The starting design was a 70-residue helical minibinder directed at a LAGLIDADG endonuclease from Bacillota. All structures and binding outcomes described here were computed, and none was measured.

Target sequence: MPHRLSVDLERLVKAFACTSLAEEAFLDVSTGNVISLCVGEQALEERESIFLRCKSQPARYRHIPHASPRELYHDMLSFVARVENPAIRAELHRALSGKAAVRSFCAAVGKFPDVAAQWEAYRRRCLLERVRKWLAREGFILAEKSVETG

Starting design: SMTDKVLKYMEENPEEIKFTKEQPEDKAPEHIEILKKQLKEAGRDEYLEALESMSDAQAQVFMRLFIRSQ

Folding the sequences together gives this model.
Amino acid sequence: MPHRLSVDLERLVKAFACTSLAEEAFLDVSTGNVISLCVGEQALEERESIFLRCKSQPARYRHIPHASPRELYHDMLSFVARVENPAIRAELHRALSGKAAVRSFCAAVGKFPDVAAQWEAYRRRCLLERVRKWLAREGFILAEKSVETG
Amino acid sequence: SMTDKVLKYMEENPEEIKFTKEQPEDKAPEHIEILKKQLKEAGRDEYLEALESMSDAQAQVFMRLFIRSQ
Repeated sequence: MPHRLSVDLERLVKAFACTSLAEEAFLDVSTGNVISLCVGEQALEERESIFLRCKSQPARYRHIPHASPRELYHDMLSFVARVENPAIRAELHRALSGKAAVRSFCAAVGKFPDVAAQWEAYRRRCLLERVRKWLAREGFILAEKSVETG
Repeated sequence: SMTDKVLKYMEENPEEIKFTKEQPEDKAPEHIEILKKQLKEAGRDEYLEALESMSDAQAQVFMRLFIRSQ
């Protein structure tokens, strides 16, 4: 039977959205807090100590699977297919076709505020779906207090 | 060794590595330099020497695997 879990949902979604290879994150299921380990945020020994503690209590500290740059790229491609304006769709597809595709897409979509807002909403929906699927695999469902207006 | 782990990961994940080489992370150089500084300050000379000898793609894999290898 899945346990209802109250979590810091904004932090959890942010952790799922992270594509940095320099970061790892854990969900503390006893508190609902997210623990982030980042090369630039903690001293080396502190990161090692936190990681070992989380690893030693795997029932309490669940390793968060976060996005890869490839996953983000594929979300962007999927979004572009949904863009109704053909000129904007072509421009965004062109941005994704070259090197530094993620950066180029972000710059291009930023020129169209309504489309940028649609992208942000689309990306958030993808991430929330992944969060819910992951929590289910871990044996949890989001408590109503964790729901937010995003 | 970390070099062996990095090479094994790259062999086991060829699609990810192809993507990493084609679409490098903007912040990766900064994070790699921070990690090198931390390794030097902590006296982890073997890790530092390995990381300094790596290509950009290898260094990104090193960064991902280093915490997990502790």

The binder's last helix lay across the target's Leu21, Leu44, Arg47 and Phe51, with binder Arg68 forming a salt bridge to target Glu24. Its third helix met the target loops around Ala22 and Val39. Nearby, binder Phe19 rested against target Pro69, Arg70 and Tyr73, and binder Gln23 hydrogen-bonded to the target backbone around Ala100.

## Trial 1: Q38E

Q38E, in the binder's third helix, was predicted to improve binding. The glutamine had hydrogen-bonded to target Arg47 and the backbone of Val39 and Gln42. Glutamate gave up the backbone bonds but formed a salt bridge with Arg47 and packed against target Leu44, suggesting that charge pairing was worth more here. This design became the baseline.

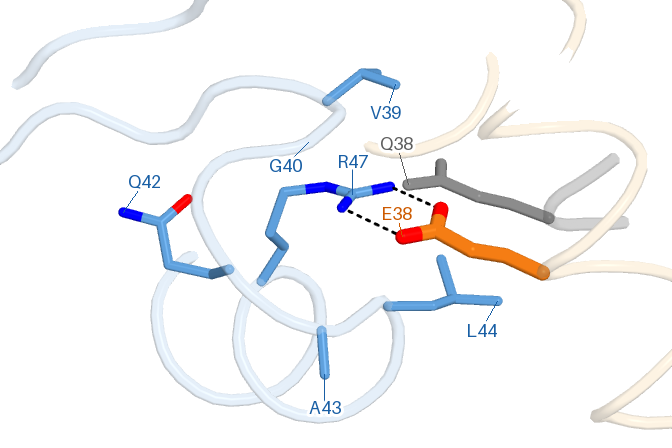
Q38E beside target Val39, Gln42, Leu44 and Arg47, with the old side chain gray, the new one orange and target residues blue. These views use one predicted model apiece and draw its polar contacts as dashes; only those that persist from model to model count as bonds in the text.

## Trial 2: Q23E and R64Q

Together, Q23E and R64Q were predicted to impair binding severely, and the model could no longer place the binder reliably. Loop residue Gln23 had hydrogen-bonded to the backbone of target Ala100, while Arg64, in the last helix, had leaned on target Leu21. Either replacement could have been responsible, and neither was kept.

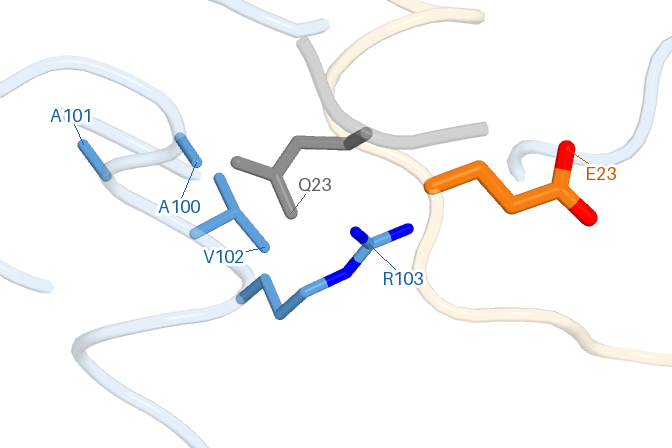
Q23E near target Ala100 to Arg103, with the variant laid onto the earlier design's pose.

## Trial 3: I17A and Q23N

With I17A and Q23N, the modelled interface improved. Binder position 17 made no consistent target contact before or after. The shorter amide at 23 hydrogen-bonded to the backbone of target Ala101 instead of Ala100, and binder Glu15 gained a salt bridge to target Arg70. The two replacements could not be credited separately, and both entered the baseline.

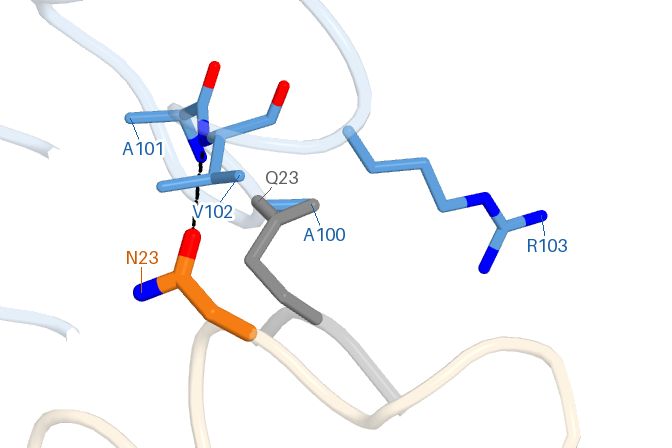
Q23N beside target Ala100, Ala101, Val102 and Arg103.

## Trial 4: E15I

The predicted effect of E15I, in the second helix, was strongly negative. Isoleucine still touched target Arg70 but could not pair with its charge, and binder Glu25 lost its contacts with target Ser20 and Leu21. Packing alone seemed a poor substitute for the salt bridge, so Glu15 stayed.

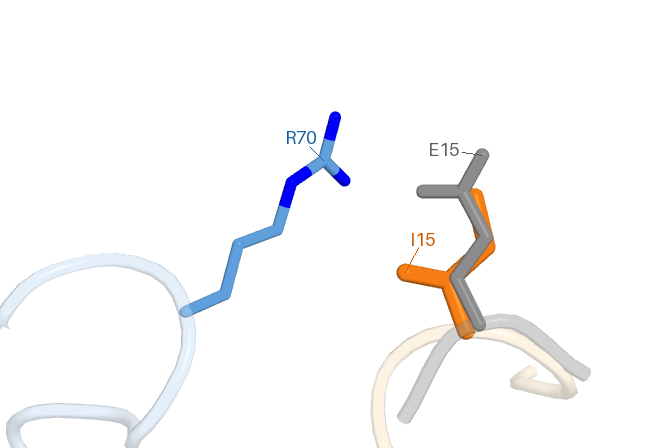
E15I next to target Arg70.

## Trial 5: L35F

L35F was predicted to be harmless, though no help. The leucine, in the third helix, had only grazed target Val39 and Arg47, and the larger ring merely brushed those two and Leu44. The extra bulk apparently found little to grip, and the baseline stood.

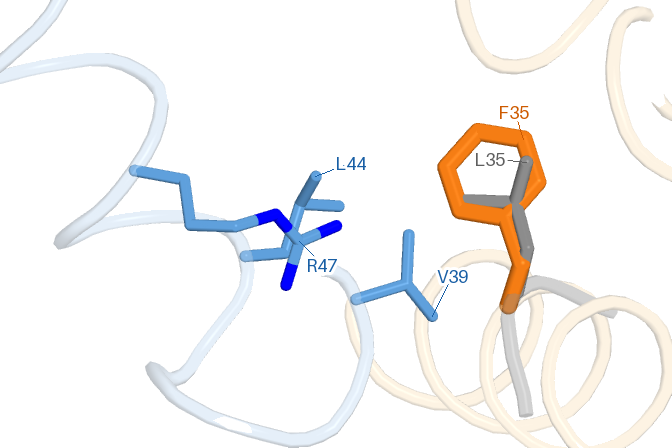
L35F near target Val39, Leu44 and Arg47.

## Trial 6: I67K

I67K was expected to reduce affinity sharply. From the last helix, the isoleucine had nestled against target Glu24, Arg47, Glu48 and Phe51. Lysine kept only Glu24 and added a hydrogen bond to the backbone of target Leu21, while binder Arg68 lost touch with Phe51. Lost nonpolar packing was the likely cost, and the replacement was dropped.

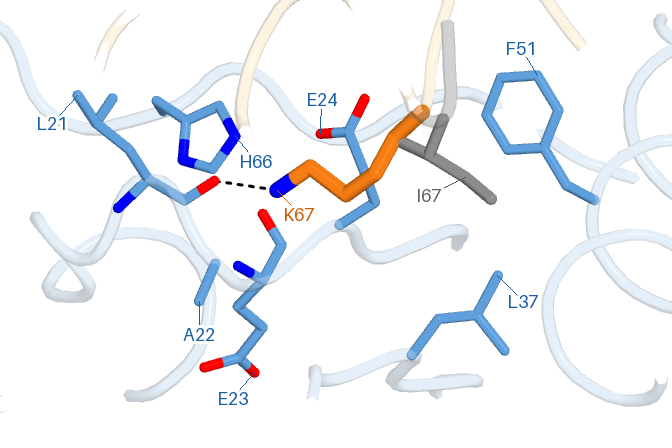
I67K among target Leu21, Glu24, Leu37 and Phe51.

## Trial 7: I67R

Under I67R, the modelled interface deteriorated badly. Arginine formed a salt bridge with target Glu24 and hydrogen bonds to the backbone of Ser20, Leu21 and Glu23, but like lysine it left Arg47, Glu48 and Phe51. Even these polar contacts did not appear to make up for a compact hydrophobic side chain. Ile67 remained.

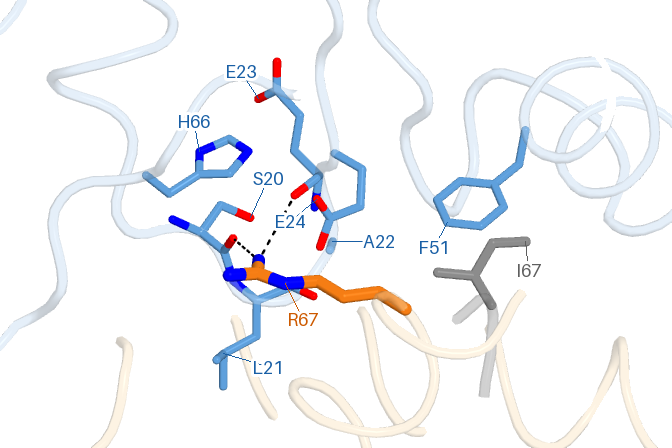
I67R with target Ser20 to Glu24, Phe51 and His66.

## Trial 8: H31Y

H31Y left predicted binding essentially unchanged. Tyrosine kept the histidine's packing against target Ala22 and Val39 and also reached Cys38. This third-helix site seemed to accept either ring, and the baseline kept histidine.

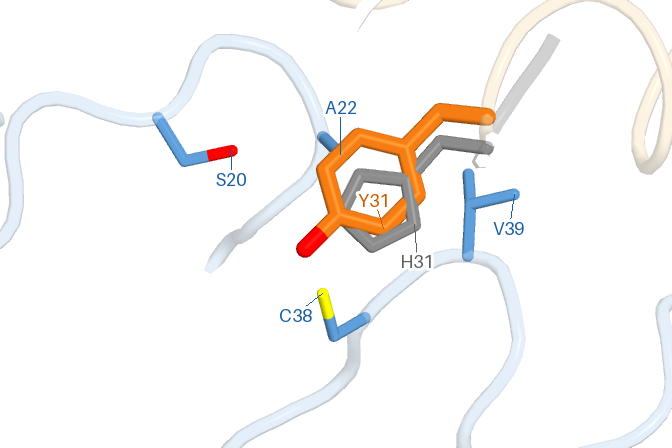
H31Y against target Ala22, Cys38 and Val39.

## Trial 9: T20I and E25D

The pair T20I and E25D was expected to enhance affinity. In the second helix, isoleucine packed against target Leu21, which threonine had scarcely reached. In the following loop, the shorter aspartate surrendered the glutamate's hydrogen bonds to target Ser20 and Leu21. Hydrophobic cover for Leu21 was a plausible source of the gain, though neither replacement was tried alone. Both were carried forward.

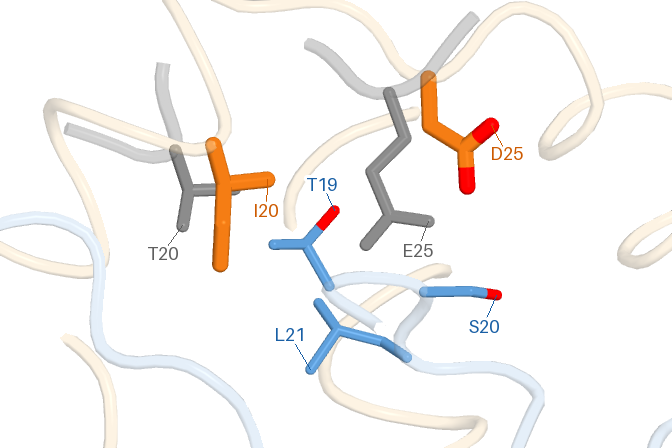
T20I and E25D beside target Thr19, Ser20 and Leu21.

## Trial 10: P24L and L35Y

P24L with L35Y was predicted to be harmful. Loop position 24 stayed at the fringe of target Arg103, while Tyr35 packed on target Val39 and Leu44 more closely than leucine had. The binder's contacts from Asn23 to target Val102 and from Ile67 to target Glu24 disappeared. Losing the proline may have loosened the loop, but the cause was unresolved and the pair was discarded.

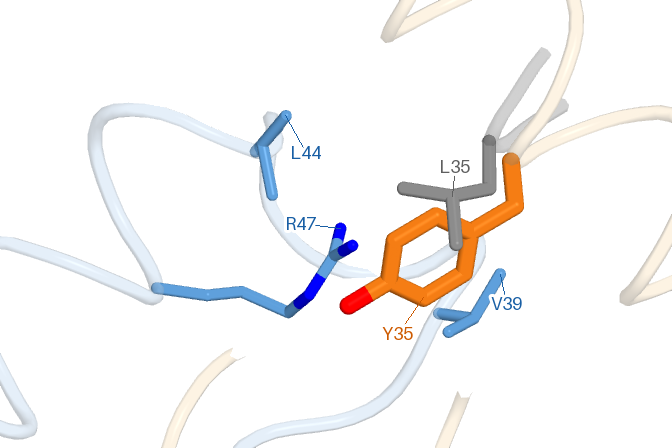
L35Y beside target Val39, Leu44 and Arg47.

## Trial 11: D25S and H31E

For D25S and H31E, the predicted effect was negative. Serine lost the aspartate's faint contact with target Ser20. Glu31 hydrogen-bonded to that residue and still met target Ala22, but left Val39, which both histidine and tyrosine had covered. That loss may have mattered, although the serine could also have contributed. The baseline was retained.

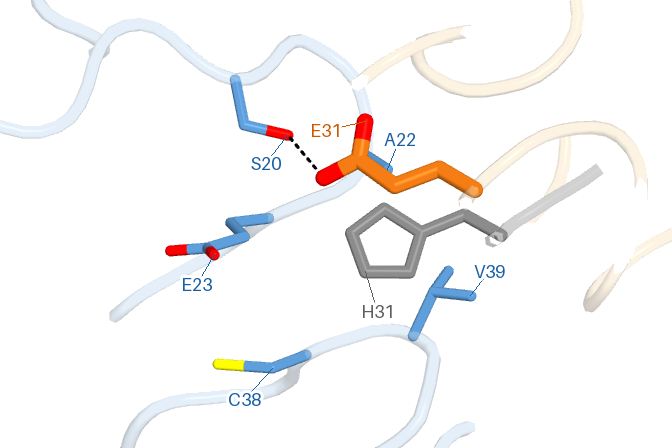
H31E near target Ser20, Ala22 and Val39.

## Trial 12: E38I

E38I was predicted to impair binding drastically, leaving no dependable binding mode. The glutamate had packed on target Leu44 and paired with Arg47. Isoleucine could offer the arginine neither a charge nor a hydrogen bond, which probably explained the result. It was not adopted.

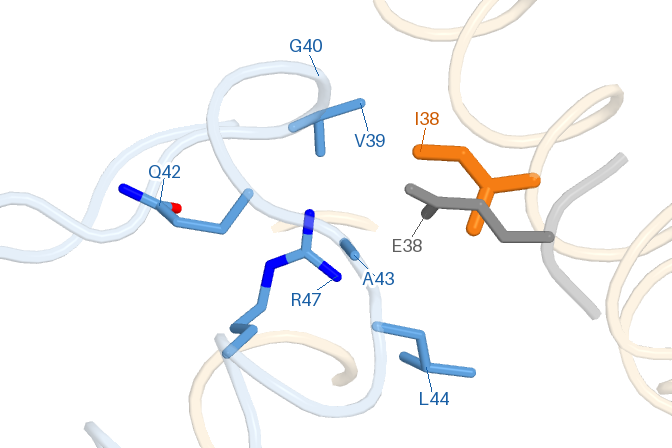
E38I with target Val39, Gln42, Leu44 and Arg47.

## Trial 13: R68Y

R68Y, in the last helix, was expected to reduce affinity. Tyrosine packed against target Glu24 and Phe51 as arginine had, but the salt bridge to Glu24 was gone, as was binder Ile67's contact with that residue. The positive charge therefore seemed useful, and Arg68 stayed.

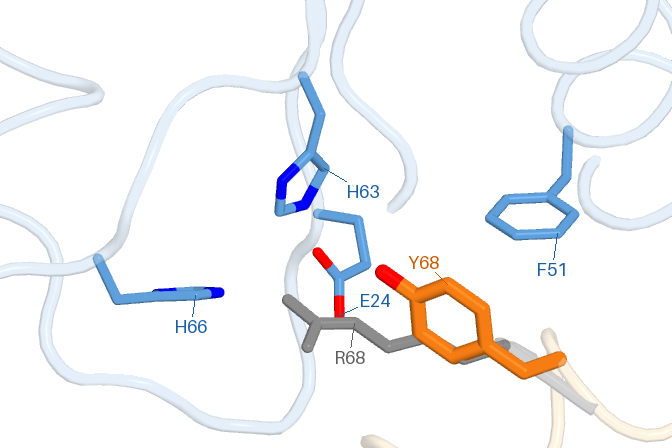
R68Y beside target Glu24, Phe51, His63 and His66.

## Trial 14: F19E

With F19E, the modelled interface deteriorated. From the second helix, the ring had covered target Pro69, Leu72 and Val102. Glutamate kept Pro69 and formed a salt bridge with target Arg70, but abandoned the other two. The new charge pair apparently did not repay the lost hydrophobic contact, so Phe19 was kept.

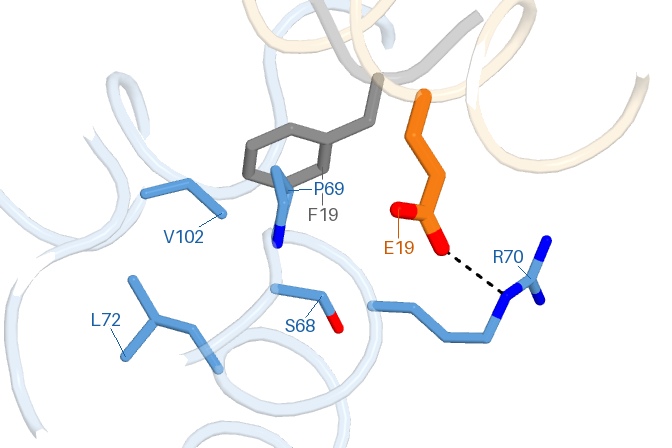
F19E among target Pro69, Arg70, Leu72 and Val102.

## Trial 15: R44N and V61P

The combination of R44N and V61P was predicted to be very harmful. Asparagine at binder loop position 44 lost the arginine's salt bridge to target Glu48. Position 61 only skimmed target Leu21 either way, but proline could have distorted the last helix, whose Ile67 lost contact with target Arg47 and Glu48. The two effects could not be separated, and both replacements were set aside.

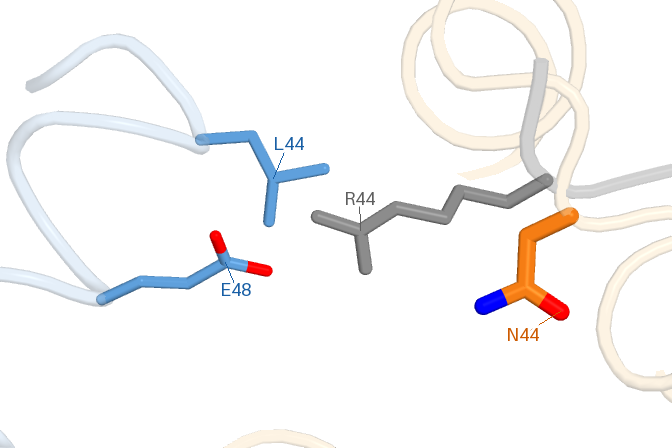
R44N near target Leu44 and Glu48.

## Trial 16: F66P

F66P had a strongly negative predicted effect. The phenylalanine had rested on target Leu44, whereas proline met target Phe51, and binder Arg64 lost its hydrogen bond to the backbone of target Ser20. Proline lacks the amide hydrogen a helix needs, so distortion may have compounded the loss of the ring. The baseline stood.

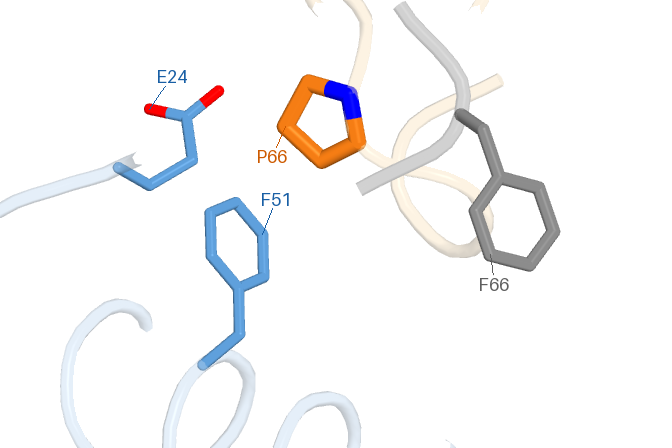
F66P near target Glu24 and Phe51, with the old binder laid onto the new pose.

## Trial 17: E38L

E38L was expected to reduce affinity greatly, and the binder's placement became uncertain. Leucine suits a helix better than isoleucine, yet it fared similarly. This pointed to the missing polar partner for target Arg47 more than to side-chain shape, and Glu38 remained.

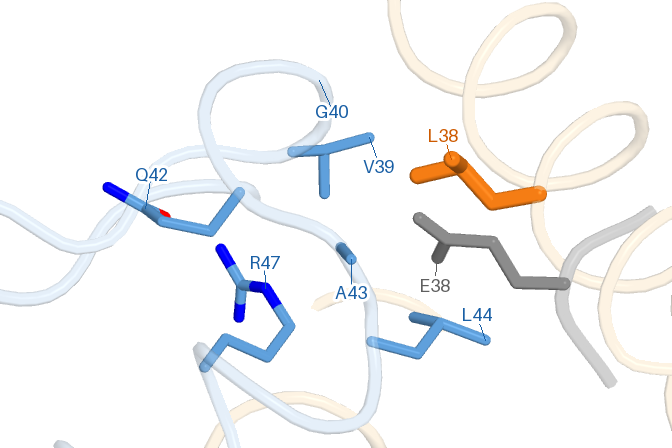
E38L with target Val39, Gln42, Leu44 and Arg47.

## Trial 18: E38F and L39F

When E38F was combined with L39F, the modelled interface deteriorated so far that no credible arrangement emerged. Binder Leu39 had only edged up to target Leu44. Removing the salt bridge to target Arg47 could have sufficed, given the other hydrophobic replacements at 38, though the second ring's role was unknown. Neither was kept.

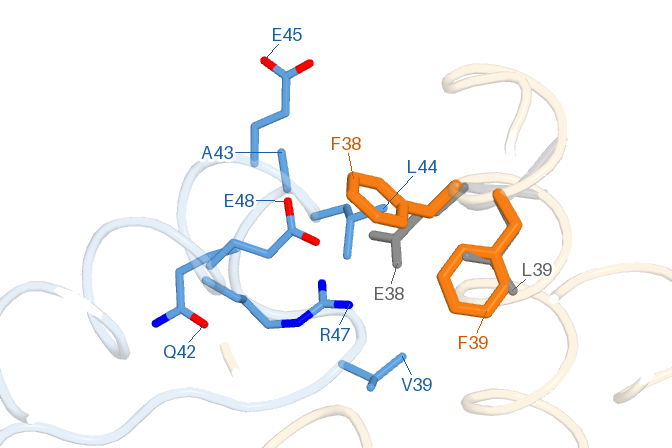
E38F and L39F near target Leu44, Arg47 and Glu48, with the variant laid onto the earlier design's pose.

## The final design

The best design was the one from trial 9, carrying I17A, T20I, Q23N, E25D and Q38E. Its interface was modelled with confidence, and it was predicted to bind far better than the start.

Final design: SMTDKVLKYMEENPEEAKFIKENPDDKAPEHIEILKKELKEAGRDEYLEALESMSDAQAQVFMRLFIRSQ

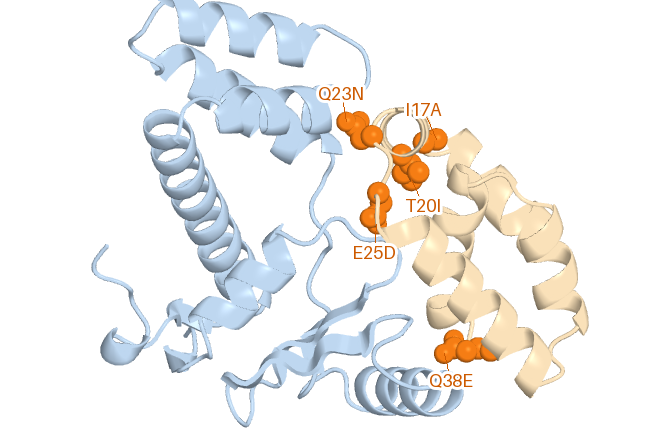
The final complex, with the target pale blue, the binder pale orange and side chains that differ from the start as orange spheres.

## What the target wants

The predictions favored three charge pairs: binder Glu38 with target Arg47, binder Glu15 with target Arg70, and binder Arg68 with target Glu24. They also favored hydrophobic side chains at binder Ile67, against target Phe51 and its neighbors, and at binder Phe19, over target Pro69, Leu72 and Val102. Either histidine or tyrosine served at binder position 31, against target Ala22 and Val39, and phenylalanine at 35 added nothing. The binder's Ile20, Asn23, Arg44 and Arg64 also contributed contacts, but were only changed alongside other residues, so their individual worth remained uncertain.

The predictions argued against hydrophobic residues at binder positions 15 and 38, tyrosine at 68, a positive charge at 67, an acid at 19, and proline in the last helix, notably in place of Phe66. At 19 and 67, even a new salt bridge did not offset the loss of nonpolar packing.